The starting design is a nanobody that meets its target, the cytochrome b5 heme-binding domain of mouse membrane-associated progesterone receptor component 2, through its CDR2 and CDR3 loops.

Target sequence: DFSLEQLRQYDGARTPRILLAVNGKVFDVTKGSKFYGPAGPYGIFAGRDASRGLATFCLDKDALRDEYDDLSDLNAVQMESVREWEMQFKEKYDYVGRLL

Starting nanobody: QVQLQESGGGTVQPGGSLKLSCSAAPEIFRGNYVIGWFRQAPGQEREFVAGIRIKFNAIYYADSVKGRFTISRDNAMNAVYLQMNSVKAEDTAVYYCAAAKGKLAADSVSDFDYWGQGTQVTVSS

Structure prediction before any mutation:
């Protein structure tokens, strides 16, 4: 399991390993570095909780939180999108723990 | 109902430029899609060239074309473009436009649900 602070170490820049969180679950996306590495289109999510950015289709730092984000303000459509994104990560990448 | 039509193929000299277009159904530009370009040289498997995730406007390239090719879109025209610069003999191939519904990141043939018929690009000296 990972805290947000622990997660931030795995951004593909400080270490080659890339982790990110979706819907409270942490995934190892290192083999997807084309997308999630420092030069990839989703690199802003590396080492971060990507849930809000994915739910709102937003790649800005404004969609990132430095503290645990319970997503309580998202509407039902946005939360369904988060669950759909979570399923794609489960299908393609290794689940490595929970976000604390 | 998702239809894709490539155009703009032709013959180009090495080092030259060519712009390909992919006309796509309007729902792709309102929906949750990735549009990608693939190419297939004779006797080879289709290979990924470039992709764009419509809603995020997220763009990514195969290493073999980075710095030479640019993908872009025009929502008003319901089109995605592939600008090919500094072309090489090995860029000769049939170029395909493809769409993947609901994928965040897609770069393999199996990720894509819909395919155009292809347009030939020939780089000849």
């Amino acid at each position: 399991d990972f805290s947000l602070e622990q997660l931030r170490q795995y951004d593909g820049a400080r270490t080659p390993r890339i982790l990110l969180a979706v819907n409270g679950k942490v995934f190892d996306v290192t083999k997807g570095s084309k997308f999630y590495g420092p030069a990839g289109p989703y690199g802003i999510f590396a080492g971060r909780d990507a849930s809000r950015g994915l739910a709102t289709f937003c790649l800005d730092k404004d969609a990132l939180r430095d503290e645990y984000d319970d997503l309580s303000d998202l509407n039902a459509v946005q939360m369904e999108s988060v669950r759909e994104w979570e399923m794609q990560f489960k299908e393609k990448y290794d689940y490595v723990g929970r976000l604390l | 109902q998702v239809q894709l039509q490539e155009s703009g193929g032709g013959t180009v000299q090495p080092g030259g430029s060519l712009k390909l277009s992919c006309s796509a159904a309007p729902e792709i530009f309102r929906g949750n899609y990735v549009i990608g370009w693939f190419r297939q040289a004779p006797g080879q498997e289709r290979e990924f060239v470039a992709g764009i995730r419509i809603k995020f406007n997220a763009i990514y390239y195969a290493d073999s074309v980075k710095g030479r090719f640019t993908i872009s879109r025009d929502n008003a025209m319901n089109a995605v473009y592939l600008q090919m610069n500094s072309v090489k003999a090995e860029d000769t191939a049939v170029y395909y436009c493809a769409a993947a519904k609901g994928k965040l990141a897609a770069d393999s043939v199996s990720d894509f649900d819909y395919w155009g018929q292809g347009t030939q690009v020939t780089v000849s000296s």

Residues are numbered sequentially along each chain, not by an antibody scheme. In CDR2, F56 lies against the target's Y42, L54, F57, C58 and L59, while K55 touches F57, A58 meets P41 and Y42, and Y60 rests on F35 and P41.

In CDR3, L104 sits among the target's Y36, Y42, L54, W85 and F89. Backbone hydrogen bonds link nanobody L104 to target Y42 and Q88, G102 to Q88, and A105 to K92. The nanobody's A105 and D107 also touch target F35, and D107 forms a salt bridge with K34.

All structures and binding effects here are computed and would need testing at the bench. Each round mutates the working design, the best one so far, and is compared with it.

## Round 1: Y60W

Y60W, in CDR2, leaves predicted binding about the same. Tryptophan covers the target's F35 and P41 just as tyrosine does, so the larger ring finds no new partner. Y60 stays.

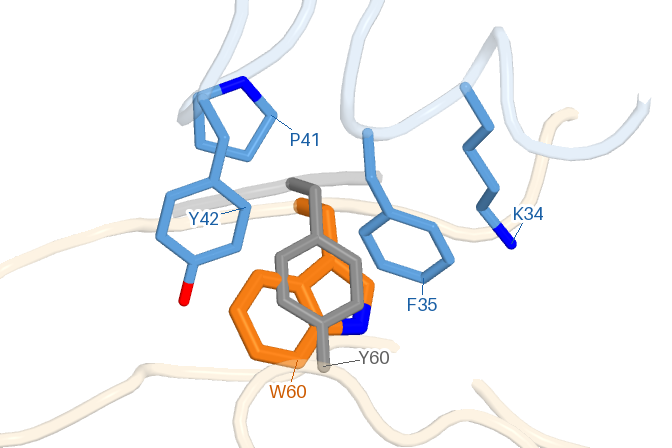
Y60W near target K34, F35, P41 and Y42, with the old side chain gray, the new one orange and the target's residues blue. Dashes in these pictures mark polar contacts in a single prediction; the description keeps to bonds found in a majority of the models.

## Round 2: F29I

With F29I, in CDR1, the nanobody comes out ahead in the prediction. Neither residue has a lasting contact with the target, but the nanobody's F56 now reaches target W85. The smaller, branched side chain may let the loops settle differently, though that is only an inference. F29I enters the working design.

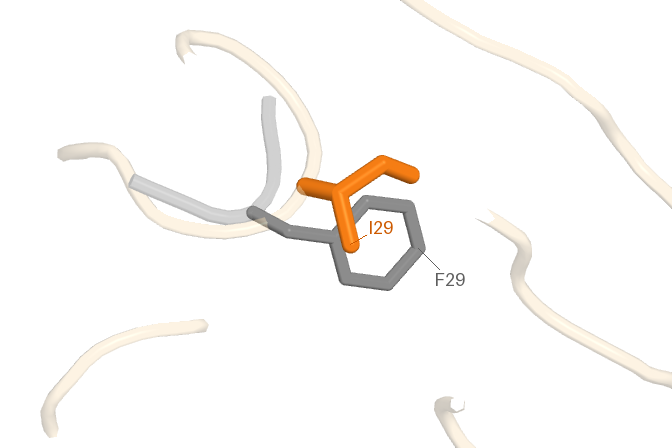
F29I, with no target residue near enough to be drawn.

## Round 3: Y60W with I29 in place

Y60W, now on the F29I background, is expected to reduce affinity. Tryptophan keeps the target's F35 but loses P41, whereas tyrosine touches both. The bulkier ring may fit this surface only in some loop arrangements, which would explain why it was neutral before. Y60 is retained.

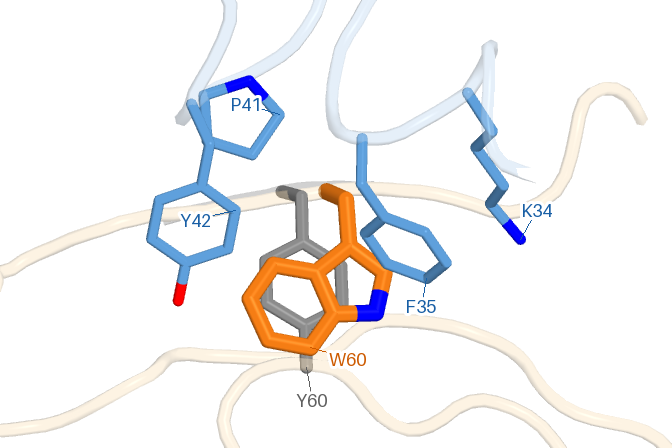
Y60W on the F29I background, near target K34, F35, P41 and Y42.

## Round 4: A105F

A105F, in CDR3, is predicted to diminish binding sharply. Phenylalanine extends beyond the target's F35 to Y36, K92 and Y93, but the backbone hydrogen bond to K92 disappears. Nanobody F56 also loses target W85, and L104 loses Y36. The ring seems to win its contacts by displacing important neighbours, and the mutation is dropped.

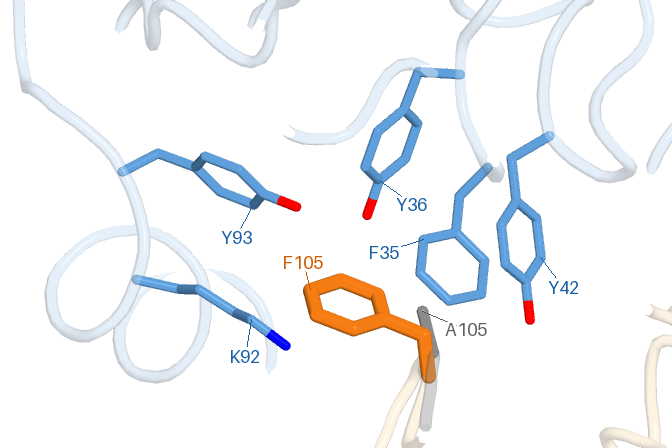
A105F among target F35, Y36, Y42, K92 and Y93.

## Round 5: R53Q

The predicted effect of R53Q, in CDR2, is positive. Arginine only grazes the target's Y42, F57 and W85, and glutamine still brushes Y42 and W85. Such faint contacts do not explain the gain, although removing a long, charged side chain from beside a hydrophobic patch could help. The working design becomes F29I/R53Q, in which CDR1 residue N32 lies against target F57 and W85.

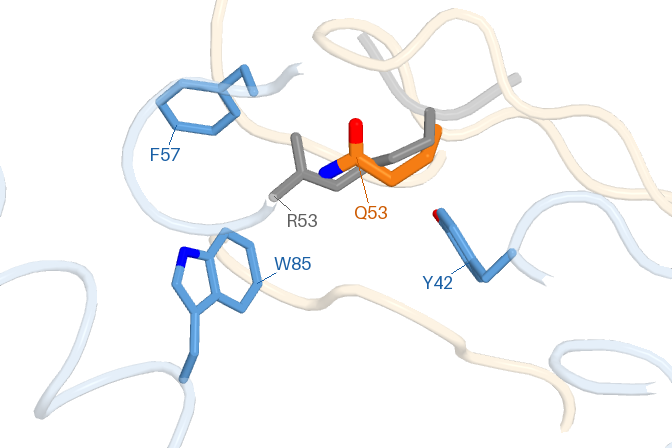
R53Q beside target Y42, F57 and W85.

## Round 6: L104F

L104F, in CDR3, comes out behind in the prediction. Phenylalanine keeps all of leucine's partners and backbone hydrogen bonds and adds the target's F45, while nanobody N32 loses target F57. The contacts offer no clear cause, but a rigid ring may strain a pocket that leucine already fills. L104 stays.

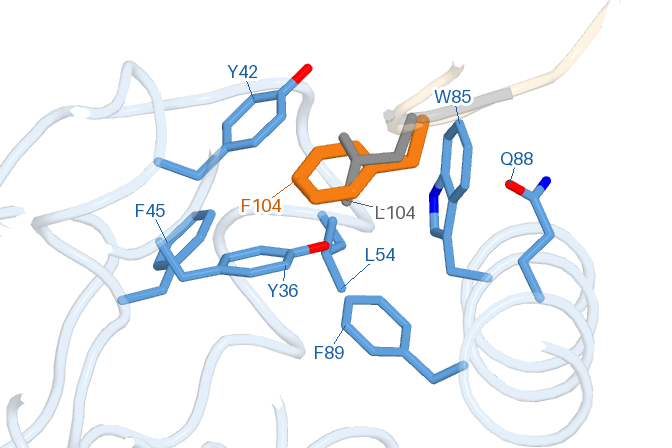
L104F among target Y36, Y42, F45, L54, W85, Q88 and F89.

## Round 7: L104Y

By the model, L104Y makes the nanobody much less likely to bind. The backbone hydrogen bonds to the target's Y42 and Q88 survive, but side-chain packing shrinks to W85 and F89, leaving Y36, Y42 and L54. Tyrosine probably adds to the problem of ring size a hydroxyl that is costly to bury. Leucine is kept.

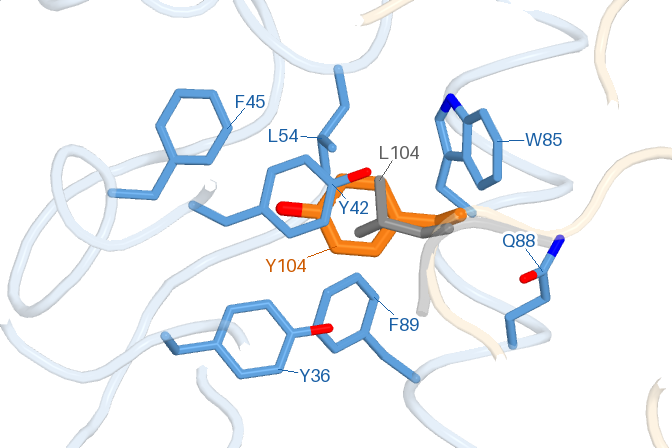
L104Y with target Y36, Y42, F45, L54, W85, Q88 and F89.

## Round 8: A105V

A105V makes little difference to predicted affinity. Valine keeps the target's F35 and adds Y42, but gives up the backbone hydrogen bond to K92. Since phenylalanine also lost that bond, its much larger penalty more likely comes from bulk. The working design keeps A105.

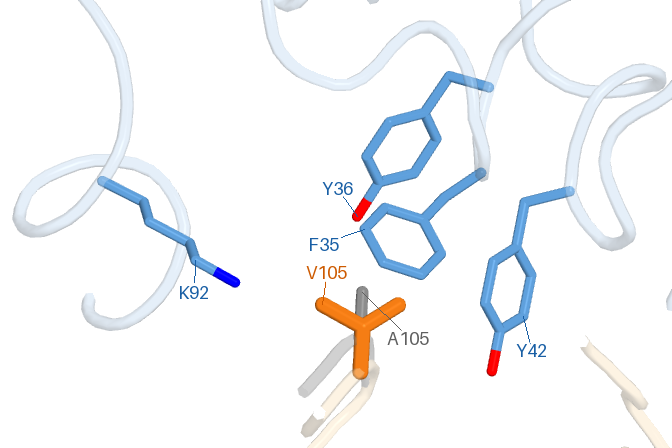
A105V near target F35, Y36, Y42 and K92.

## Round 9: F56I

F56I, in CDR2, is expected to reduce affinity. In the working design, phenylalanine spans the target's Y42, L54, F57, L59 and W85. Isoleucine is also hydrophobic, yet it misses L54 and W85, which suggests that this site needs the reach of a broad ring. F56 remains.

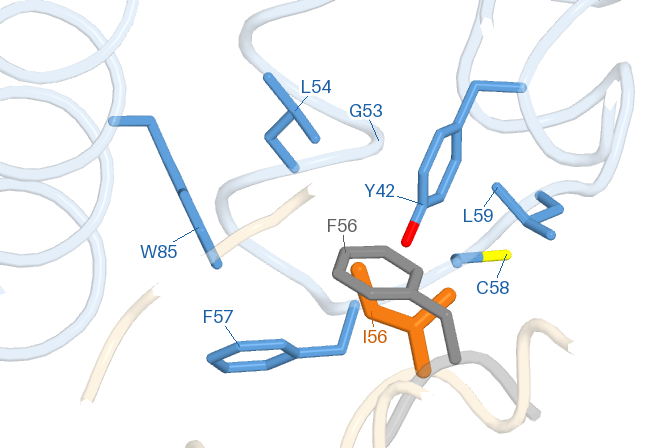
F56I with target Y42, L54, F57, L59 and W85.

## Round 10: Y60F

For Y60F, the prediction is essentially unchanged. Phenylalanine rests on the target's F35 and P41 as tyrosine does, so the ring appears to do the work and the hydroxyl to add little. With no gain, Y60 stays.

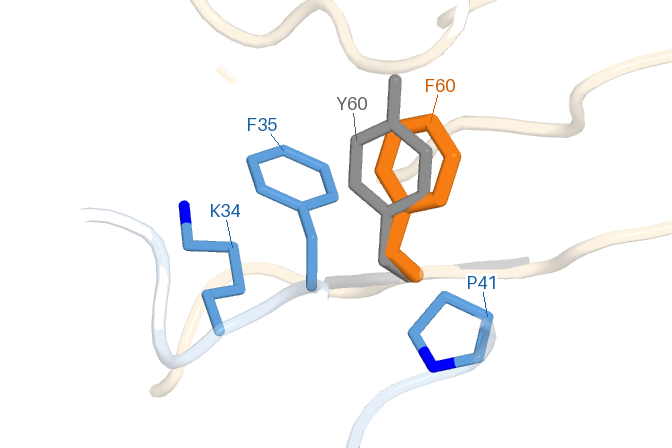
Y60F near target K34, F35 and P41.

## Round 11: N32Y

N32Y, in CDR1, has a negative predicted effect. Tyrosine touches the same target residues as asparagine, F57 and W85, so the contacts leave the decline unexplained. Placing a ring next to aromatic residues is evidently no guarantee of a better fit, and N32 is retained.

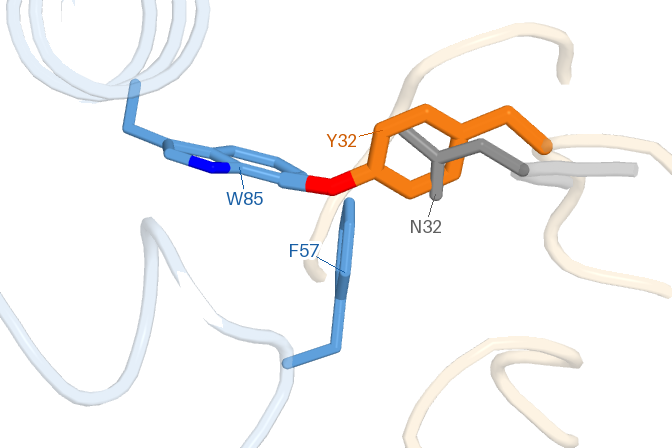
N32Y beside target F57 and W85.

## Round 12: F56H

F56H falls far behind in the prediction. Histidine still reaches the target's Y42, F57, L59 and W85, but not L54. Nanobody N32 also loses target F57, and L104 loses Y36. A smaller, polar ring is probably a poor match for this oily surface, even when most contacts persist. The mutation is discarded.

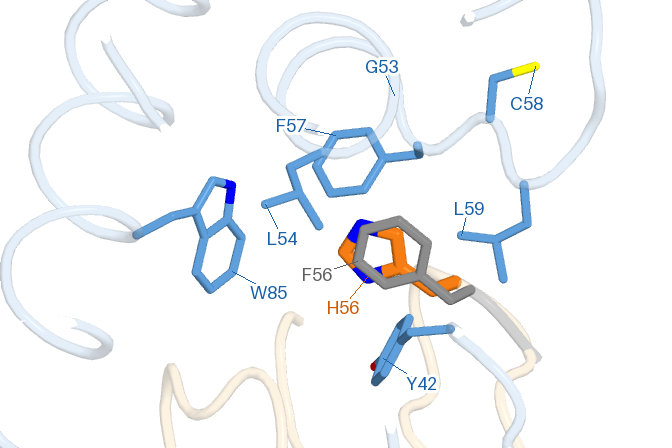
F56H with target Y42, L54, F57, L59 and W85.

## Round 13: A58W

A58W, in CDR2, is predicted to diminish binding greatly. Tryptophan adds the target's L59 to alanine's partners, P41 and Y42. However, nanobody Y60 loses target P41, and G102 and L104 both lose their backbone hydrogen bonds to target Q88. Disruption reaching into CDR3 suggests that the large ring wedges the surfaces apart. A58 stays.

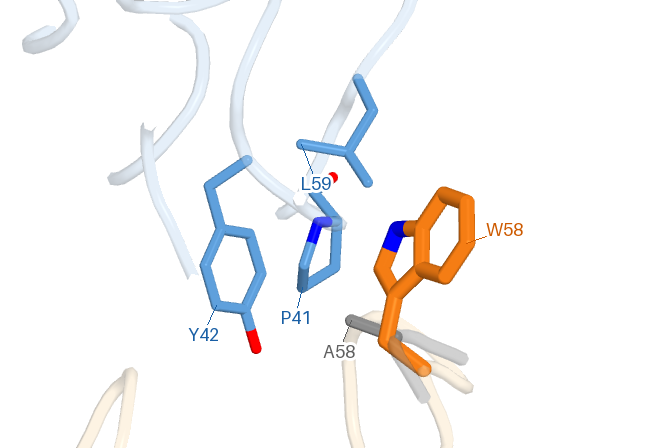
A58W against target P41, Y42 and L59.

## Round 14: F56E

With F56E, the model makes binding far less likely. Glutamate retains only the target's Y42 and F57, losing L54, L59 and W85. As with histidine, nanobody N32 loses target F57 and L104 loses Y36. A carboxylate pays heavily for leaving water, and this patch appears to offer no compensating charge. Phenylalanine is kept.

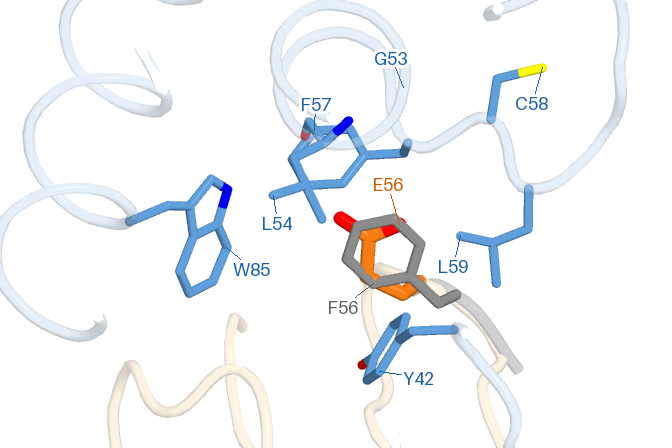
F56E with target Y42, L54, F57, L59 and W85.

## Round 15: K55L

K55L, in CDR2, comes out about level in the prediction. Leucine touches the target's F57 as lysine does, suggesting that the charge matters little here. Nanobody N32 loses its own contact with that residue at no evident net cost. K55 stays.

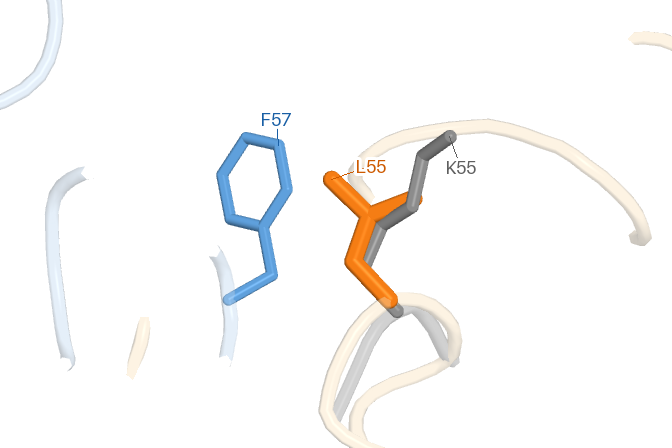
K55L beside target F57.

## Round 16: K55V

K55V is expected neither to enhance nor to reduce affinity appreciably. The shorter valine still meets the target's F57, and nanobody N32 again loses it. Position 55 thus seems tolerant of changes in both length and charge, and the working design is unchanged.

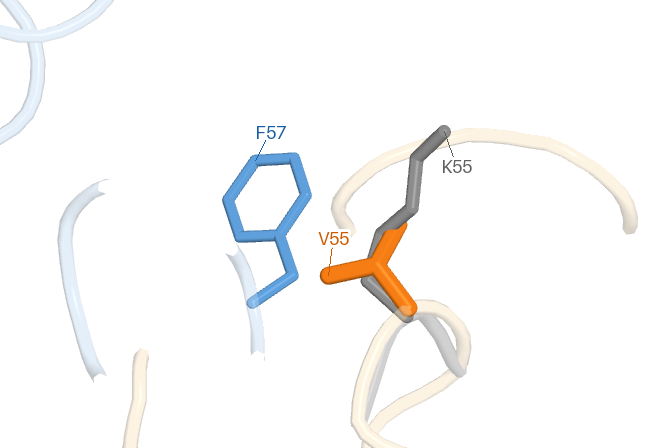
K55V beside target F57.

## The final design

The best design overall is F29I/R53Q, which comes out far ahead of the start in the prediction and has a confidently modelled interface. Both mutations lie outside the main contacts, so they probably act indirectly.

Final nanobody: QVQLQESGGGTVQPGGSLKLSCSAAPEIIRGNYVIGWFRQAPGQEREFVAGIQIKFNAIYYADSVKGRFTISRDNAMNAVYLQMNSVKAEDTAVYYCAAAKGKLAADSVSDFDYWGQGTQVTVSS

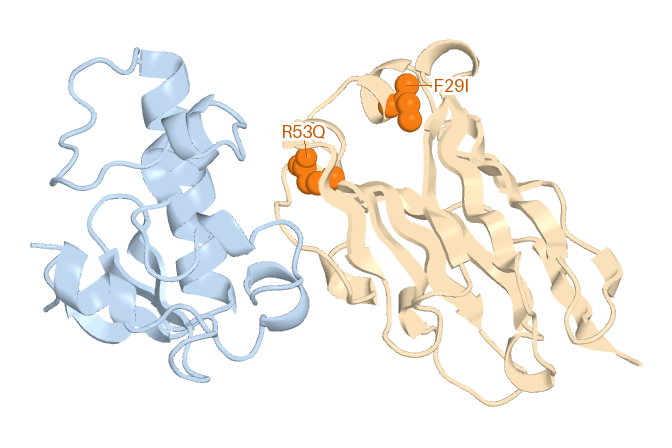
The final complex, with the target pale blue, the nanobody pale orange and the side chains that differ from the start as orange spheres.

## What this target wants

The predictions favor two hydrophobic anchors of well-matched shape. At nanobody position 56, phenylalanine suits the patch formed by target Y42, L54, F57, L59 and W85; isoleucine does worse, and polar or charged replacements much worse. At position 104, leucine suits the pocket of target Y36, Y42, L54, W85 and F89 better than phenylalanine and far better than tyrosine. Backbone hydrogen bonds to target Y42 and Q88 and the salt bridge from nanobody D107 to target K34 accompany these anchors, though their contributions were not isolated.

Around the anchors, the predictions favor small side chains: alanine at 58, and alanine or valine at 105. Position 60 takes tyrosine or phenylalanine against target F35 and P41, position 32 prefers asparagine to tyrosine, and position 55 accepts lysine, leucine or valine. Isoleucine at 29 and glutamine at 53 are worth keeping. The main things to avoid are polarity at the anchors and large rings at 58 or 105, where new local contacts come at the expense of established ones elsewhere.